Researcher: The target is the FeS cluster biogenesis domain-containing protein from Bombilactobacillus mellifer: MTGQLFFRPEVAQRIQKAQKPGCVLVLDFEDGSGPFNQQALSCSFDVNFSLLVVPVQSVTTAYPLVVTSNLGPVYTKNNTKLYLDSTIVFQQPPHTRTIRMQNDSGMISGNIPLRVIKTAAKPD

The starting nanobody, numbered sequentially, is: EVQLVESGGGLVEAGGSLRLSCVASGLTSSLFLMAWFRQVPGQEREFVSHIFWSPDYTYYADSVKGRFTISRDNAKNAMYLQMNELKPDDTAVYYCAAVKPGVYYLSDPDSYDFWGQGTQVTVSS

The two are predicted to dock like this:
Amino acid sequence: MTGQLFFRPEVAQRIQKAQKPGCVLVLDFEDGSGPFNQQALSCSFDVNFSLLVVPVQSVTTAYPLVVTSNLGPVYTKNNTKLYLDSTIVFQQPPHTRTIRMQNDSGMISGNIPLRVIKTAAKPD
Amino acid sequence: EVQLVESGGGLVEAGGSLRLSCVASGLTSSLFLMAWFRQVPGQEREFVSHIFWSPDYTYYADSVKGRFTISRDNAKNAMYLQMNELKPDDTAVYYCAAVKPGVYYLSDPDSYDFWGQGTQVTVSS
Repeated sequence: MTGQLFFRPEVAQRIQKAQKPGCVLVLDFEDGSGPFNQQALSCSFDVNFSLLVVPVQSVTTAYPLVVTSNLGPVYTKNNTKLYLDSTIVFQQPPHTRTIRMQNDSGMISGNIPLRVIKTAAKPD
Repeated sequence: EVQLVESGGGLVEAGGSLRLSCVASGLTSSLFLMAWFRQVPGQEREFVSHIFWSPDYTYYADSVKGRFTISRDNAKNAMYLQMNELKPDDTAVYYCAAVKPGVYYLSDPDSYDFWGQGTQVTVSS
């Protein structure tokens, strides 16, 4: 019924190496909103996601959804639910450094960044 | 099935402390995480904090950050909420809640699979 996230070993190891006490994992849907958005020009039909390791105090109401994973809870935006009717698998194809994101319906994105955010300096 | 039982509520003066407990029994291996909610009569239940089973991830509502600490004791299947610097606005019935693996909305009580019966906390001026 409900989907989960699964990080294959090579991706999981990269995330765990980046993890620090007081940080959490965020799956960010790059729609121009939220405290971690990048002003990116997208010329791709791919859906834009990012994996973020961020201080827990930086997680805002922009991430109301929490998803089970083999690495613990992952905070995400409401629109991520569109892809969670099956498990989303994160894998690094052989001989690449890219992180591929896919579910039972197929590939969601062929390359997503893993970013480590030290501080959420977002004054309004 | 899973059963959750809260304890530790009571009357305390503003600035004081209380420690709440929630003991889980039954199929507790099916749980992903546990949470605290609170409710003032006539209002919706409000998210307070959650704790992930392992590794030890915690998250707090803004209104309680720095004053409340959530923890767990795996040997007792128990979760705790240490509440310090209590304010009259913290007066509520406090509920223990838990979810199975899946997808849930952090602050939506309807996303949580299991609930305790609640324990009253009253903070006097």

Every structure and binding effect here comes from computation, not experiment.

The first variant swaps the binder's phenylalanine 32 to isoleucine and tyrosine 57 to lysine. In CDR1, Phe32 rests against the target's Thr68, Gly72 and Pro73; in CDR2, Tyr57 meets Pro73 and hydrogen-bonds to Gln19. Do they help or hurt?

Modeller: They hurt predicted binding badly. Ile32 keeps only Thr68, and Lys57 just grazes the target. Uncovering Pro73 may contribute, but neither swap is isolated.

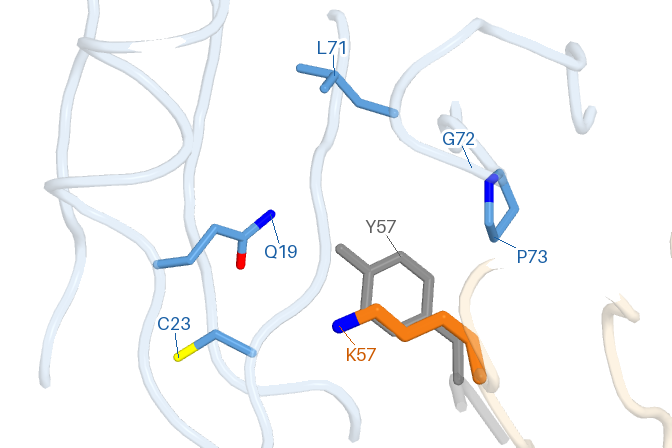
Tyrosine 57 to lysine, old side chain gray and new orange, with target residues including Gln19 and Pro73 in blue. These views use one predicted model apiece and draw its polar contacts as dashes; only those that persist from model to model count as bonds in the text.

Researcher: Characterise phenylalanine 52 to methionine with tyrosine 59 to methionine. These CDR2 rings touch the target's Gly72 and Pro73, and Val59 and Tyr75, respectively.

Modeller: Predicted binding is severely impaired, with no reliable placement of the binder. A flexible chain may poorly replace one of these flat rings.

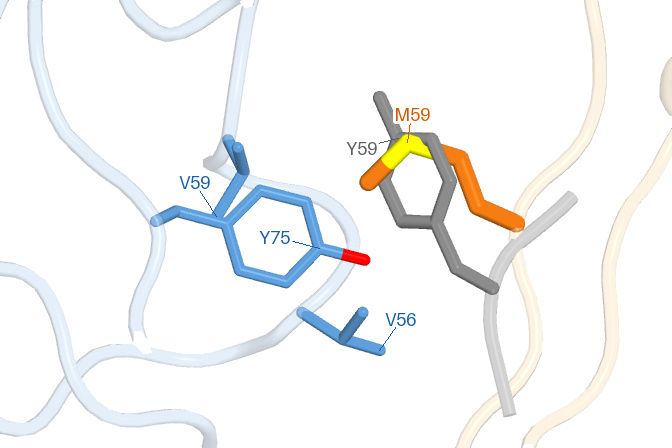
Tyrosine 59 to methionine, with target Val56, Val59 and Tyr75.

Researcher: Would phenylalanine 32 to tyrosine alone, at the target's Thr68, Gly72 and Pro73, change binding?

Modeller: Yes, it is predicted to be far weaker. Tyr32 makes no consistent contact, so the added hydroxyl may not be accommodated in this setting.

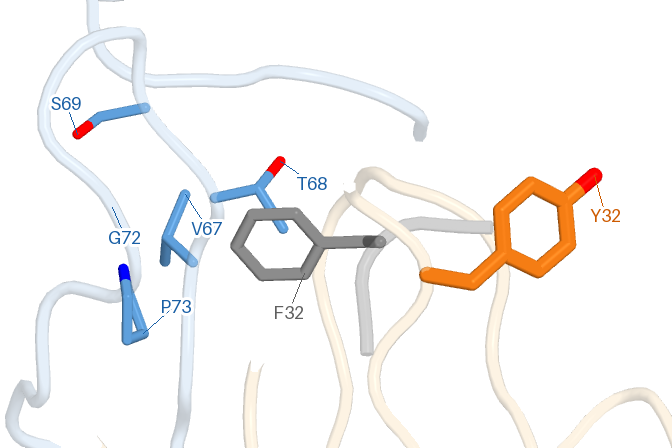
Phenylalanine 32 to tyrosine, with target Thr68, Ser69, Gly72 and Pro73.

Researcher: What happens with histidine 50 to leucine? This CDR2 histidine lies against the target's Tyr75 and hydrogen-bonds to it.

Modeller: Predicted binding deteriorates sharply, and the binding position becomes uncertain. Leucine's side chain cannot hydrogen-bond, which probably matters here.

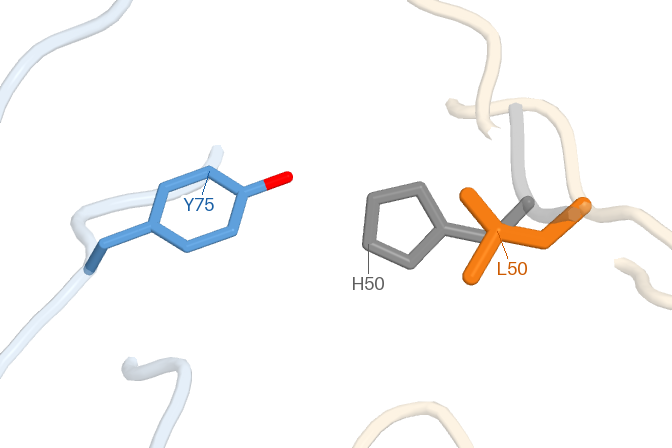
Histidine 50 to leucine, with target Tyr75.

Researcher: Are valine 103 to tyrosine and tyrosine 104 to phenylalanine tolerated in CDR3? Val103 touches the target's Leu65, Val67 and Leu84; Tyr104 contacts Val66 and pairs with its backbone.

Modeller: Yes, and predicted affinity even improves, making this the baseline. Tyr103 keeps those neighbours, adds Met1, Gly3 and Lys81, and forms a backbone bond with Met1. Phe104 preserves its predecessor's contacts. The larger ring at 103 plausibly fills the site better, though the swaps come together.

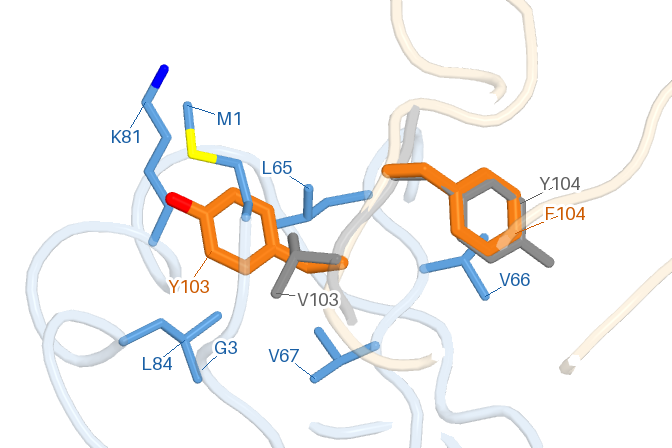
Valine 103 to tyrosine and tyrosine 104 to phenylalanine, with target Met1, Leu65, Val66, Val67 and Leu84.

Researcher: Do lysine 100 to glutamate and tyrosine 103 to isoleucine help or hurt? Lys100 brushes the target's Thr68, while Tyr103 spans Met1 to Leu84.

Modeller: They hurt greatly in the prediction. Glu100 has no stable contact, Ile103 loses Met1 and Lys81, and the binder's Phe32 leaves Gly72 and Pro73. Reduced coverage or the reversed charge could be responsible.

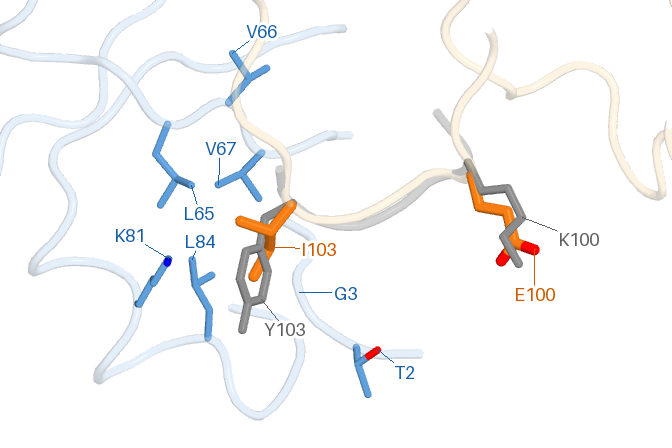
Tyrosine 103 to isoleucine and lysine 100 to glutamate, with target Leu65, Val67, Lys81 and Leu84.

Researcher: Characterise glycine 102 to proline with tyrosine 105 to histidine. Gly102's backbone bonds twice to the target's Thr68; Tyr105 touches Pro64 and Leu65 and hydrogen-bonds to Asn78.

Modeller: Computed binding is heavily impaired, without a dependable arrangement. Proline restricts the backbone and lacks an amide hydrogen, so it may disrupt the pairing, although histidine could contribute.

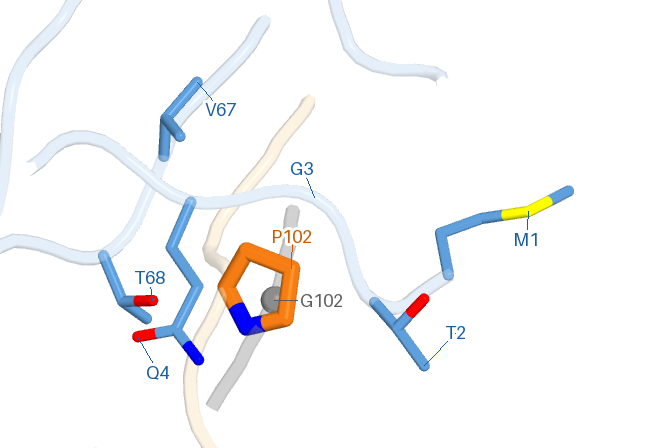
Glycine 102 to proline, laid onto the earlier design's pose, with target Val67 and Thr68.

Researcher: Would tyrosine 57 to phenylalanine, at the target's Gln19 and Pro73, bind any differently from the baseline?

Modeller: No, essentially no differently in the model. Phe57 keeps Pro73, and the lost Gln19 bond appears dispensable. The baseline keeps tyrosine.

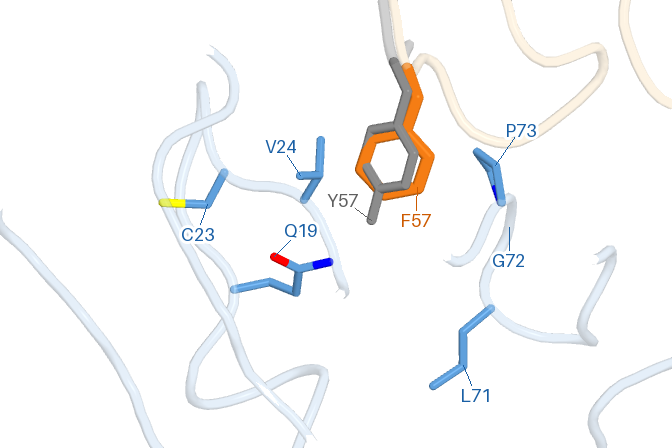
Tyrosine 57 to phenylalanine, with target Gln19 and Pro73.

Researcher: What happens with phenylalanine 104 to tyrosine and tyrosine 105 to alanine? The first holds the target's Val66, the second Pro64, Leu65 and Asn78.

Modeller: Binding is expected to deteriorate. Tyr104 retains the Val66 contacts, but Ala105 loses Asn78 and hardly reaches the other two, suggesting it is too small.

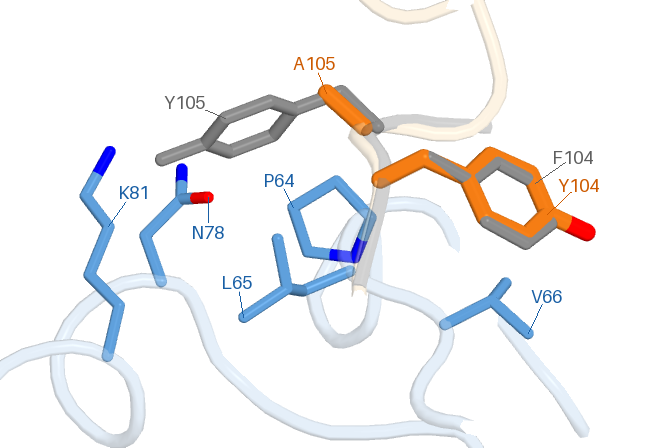
Phenylalanine 104 to tyrosine and tyrosine 105 to alanine, with target Pro64, Leu65, Val66 and Asn78.

Researcher: Are proline 101 to lysine and tyrosine 103 to leucine tolerated? Pro101 skims the target's Met1, Gln4 and Thr68; Tyr103 covers the patch around Leu65, Val67 and Leu84.

Modeller: No, much predicted affinity is lost, and the complex is uncertain. Proline may brace the loop, or leucine may cover too little; this variant cannot separate them.

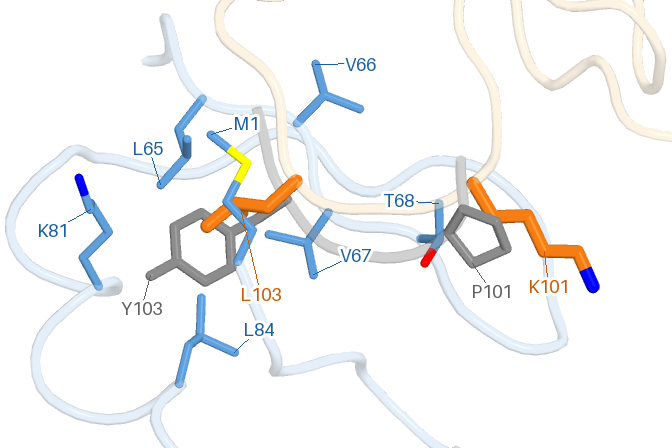
Tyrosine 103 to leucine and proline 101 to lysine, with target Met1, Leu65, Val67, Thr68 and Leu84.

Researcher: Do tyrosine 57 to phenylalanine and tyrosine 105 to leucine help or hurt? The tyrosines hydrogen-bond to the target's Gln19 and Asn78, respectively.

Modeller: Neither, by prediction, so the baseline stands. Both bonds disappear, but Phe57 retains Pro73 and Leu105 retains Pro64 and Leu65. Nonpolar contact seems sufficient at both positions.

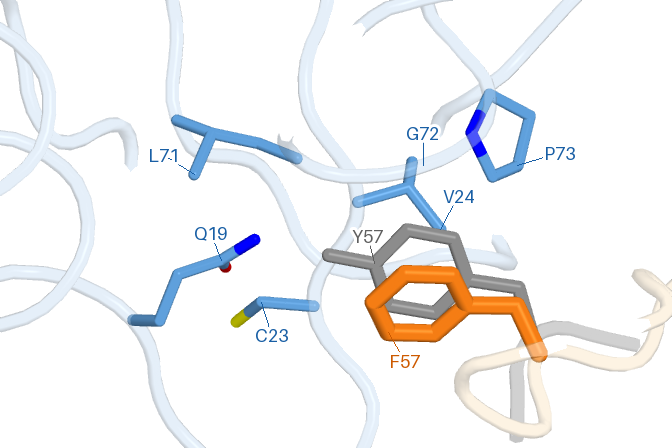
Tyrosine 57 to phenylalanine, with target Gln19, Val24 and Pro73.

Researcher: Characterise phenylalanine 32 to methionine, again at the target's Thr68, Gly72 and Pro73.

Modeller: Predicted binding is about unchanged, and the swap is not kept. Met32 touches only Thr68, which the binder's Phe52 now also reaches. Isoleucine kept that same lone contact, so losing the others does not by itself explain the first variant.

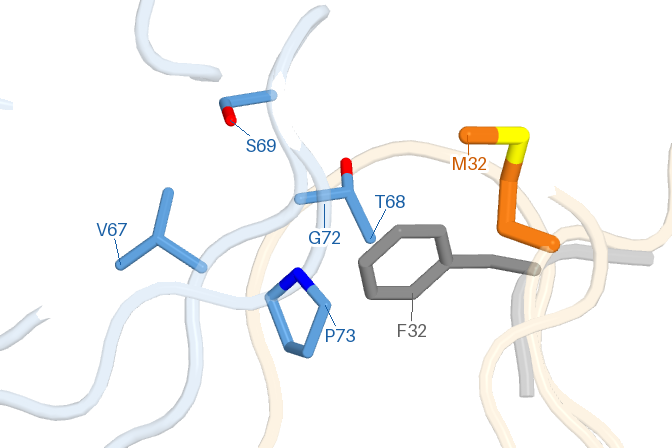
Phenylalanine 32 to methionine, with target Thr68, Gly72 and Pro73.

Researcher: Would threonine 58 to serine with tyrosine 105 to lysine alter binding? Thr58 grazes the target's Val56; Tyr105 meets Pro64, Leu65 and Asn78.

Modeller: Yes, the model has it binding more weakly. Ser58 still grazes Val56, but Lys105 gives up the tyrosine's contacts and sits near the target's Lys81, where like charges probably repel. The binder's Tyr103 also loses its Met1 bond.

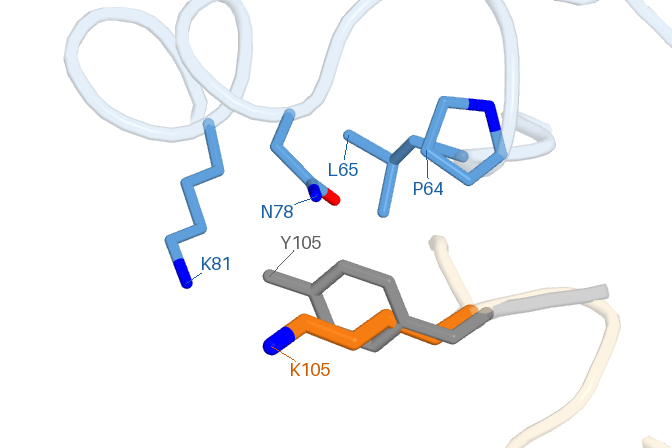
Tyrosine 105 to lysine, with target Pro64, Leu65, Asn78 and Lys81.

Researcher: What happens with phenylalanine 52 to serine, replacing a ring against the target's Gly72 and Pro73?

Modeller: Predicted binding improves, giving a new baseline. Ser52 touches only Pro73, and the binder's Tyr103 loses its Met1 bond, so the contacts don't explain the gain. A ring at 52 is evidently unnecessary, which casts suspicion on position 59 in the double methionine variant.

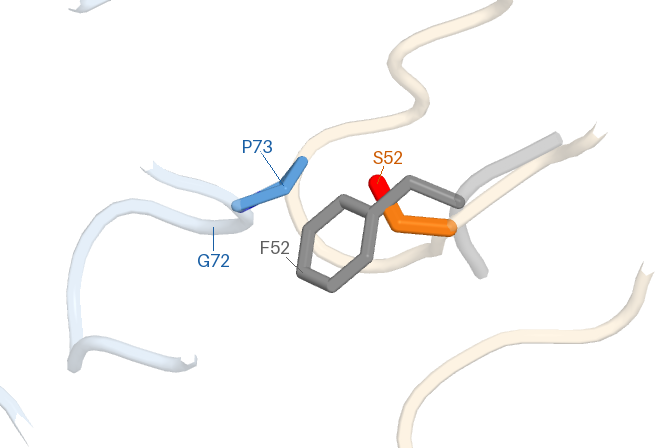
Phenylalanine 52 to serine, with target Gly72 and Pro73.

Researcher: Are phenylalanine 32 to tyrosine and tyrosine 57 to isoleucine tolerated on this baseline? Both old rings touch the target's Pro73, with Phe32 also at Thr68 and Gly72, and Tyr57 bonded to Gln19.

Modeller: Yes, predicted affinity even improves, and both are kept. Tyr32 retains those three neighbours and hydrogen-bonds to the backbones of Ser69 and Gly72, while Ile57 keeps Pro73. The same swap at 32 was very costly earlier. Perhaps the smaller residues at 52 or 57 now leave room, though CDR3 also differs.

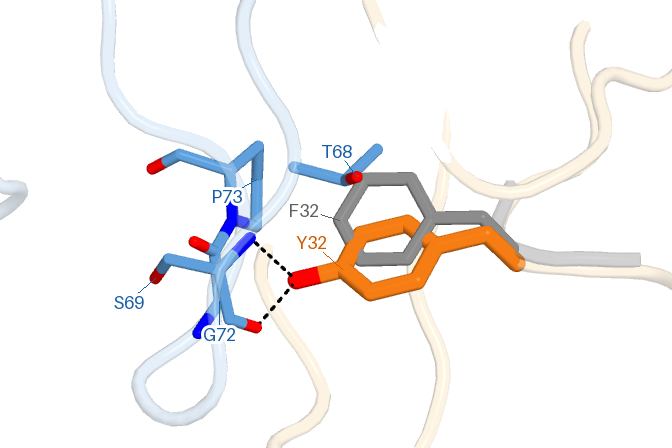
Phenylalanine 32 to tyrosine, with target Thr68, Ser69, Gly72 and Pro73.

Researcher: Which design is best overall?

Modeller: This last variant, predicted to bind far better than the start, with a confidently modelled interface. It carries Tyr32, Ser52, Ile57, Tyr103 and Phe104: EVQLVESGGGLVEAGGSLRLSCVASGLTSSLYLMAWFRQVPGQEREFVSHISWSPDITYYADSVKGRFTISRDNAKNAMYLQMNELKPDDTAVYYCAAVKPGYFYLSDPDSYDFWGQGTQVTVSS

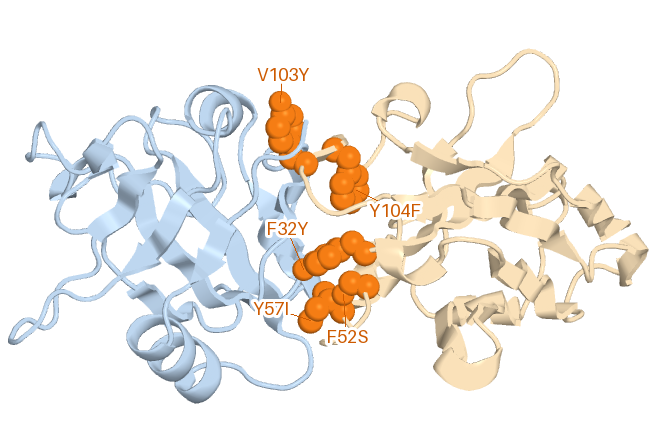
The final complex, target pale blue and binder pale orange, with changed side chains as orange spheres.

Researcher: What does this target want from a binder?

Modeller: The predictions favor CDR3 backbone pairing, with the binder's Gly102, Phe104 and Leu106 bonded to the target's Thr68, Val66 and Pro64. They favor a large aromatic at binder position 103, over the target's Leu65, Val67 and Leu84, and tyrosine or leucine at 105.

Around the target's Pro73, they favor small serine at binder position 52, a hydrophobic side chain at 57 and, in that company, tyrosine at 32 bonding to the target's backbone. The binder's His50 and Tyr59 are best kept against the target's Tyr75.

They disfavor leucine at 50 and, judging from paired swaps, proline at 102, smaller residues at 103, and alanine or a positive charge at 105.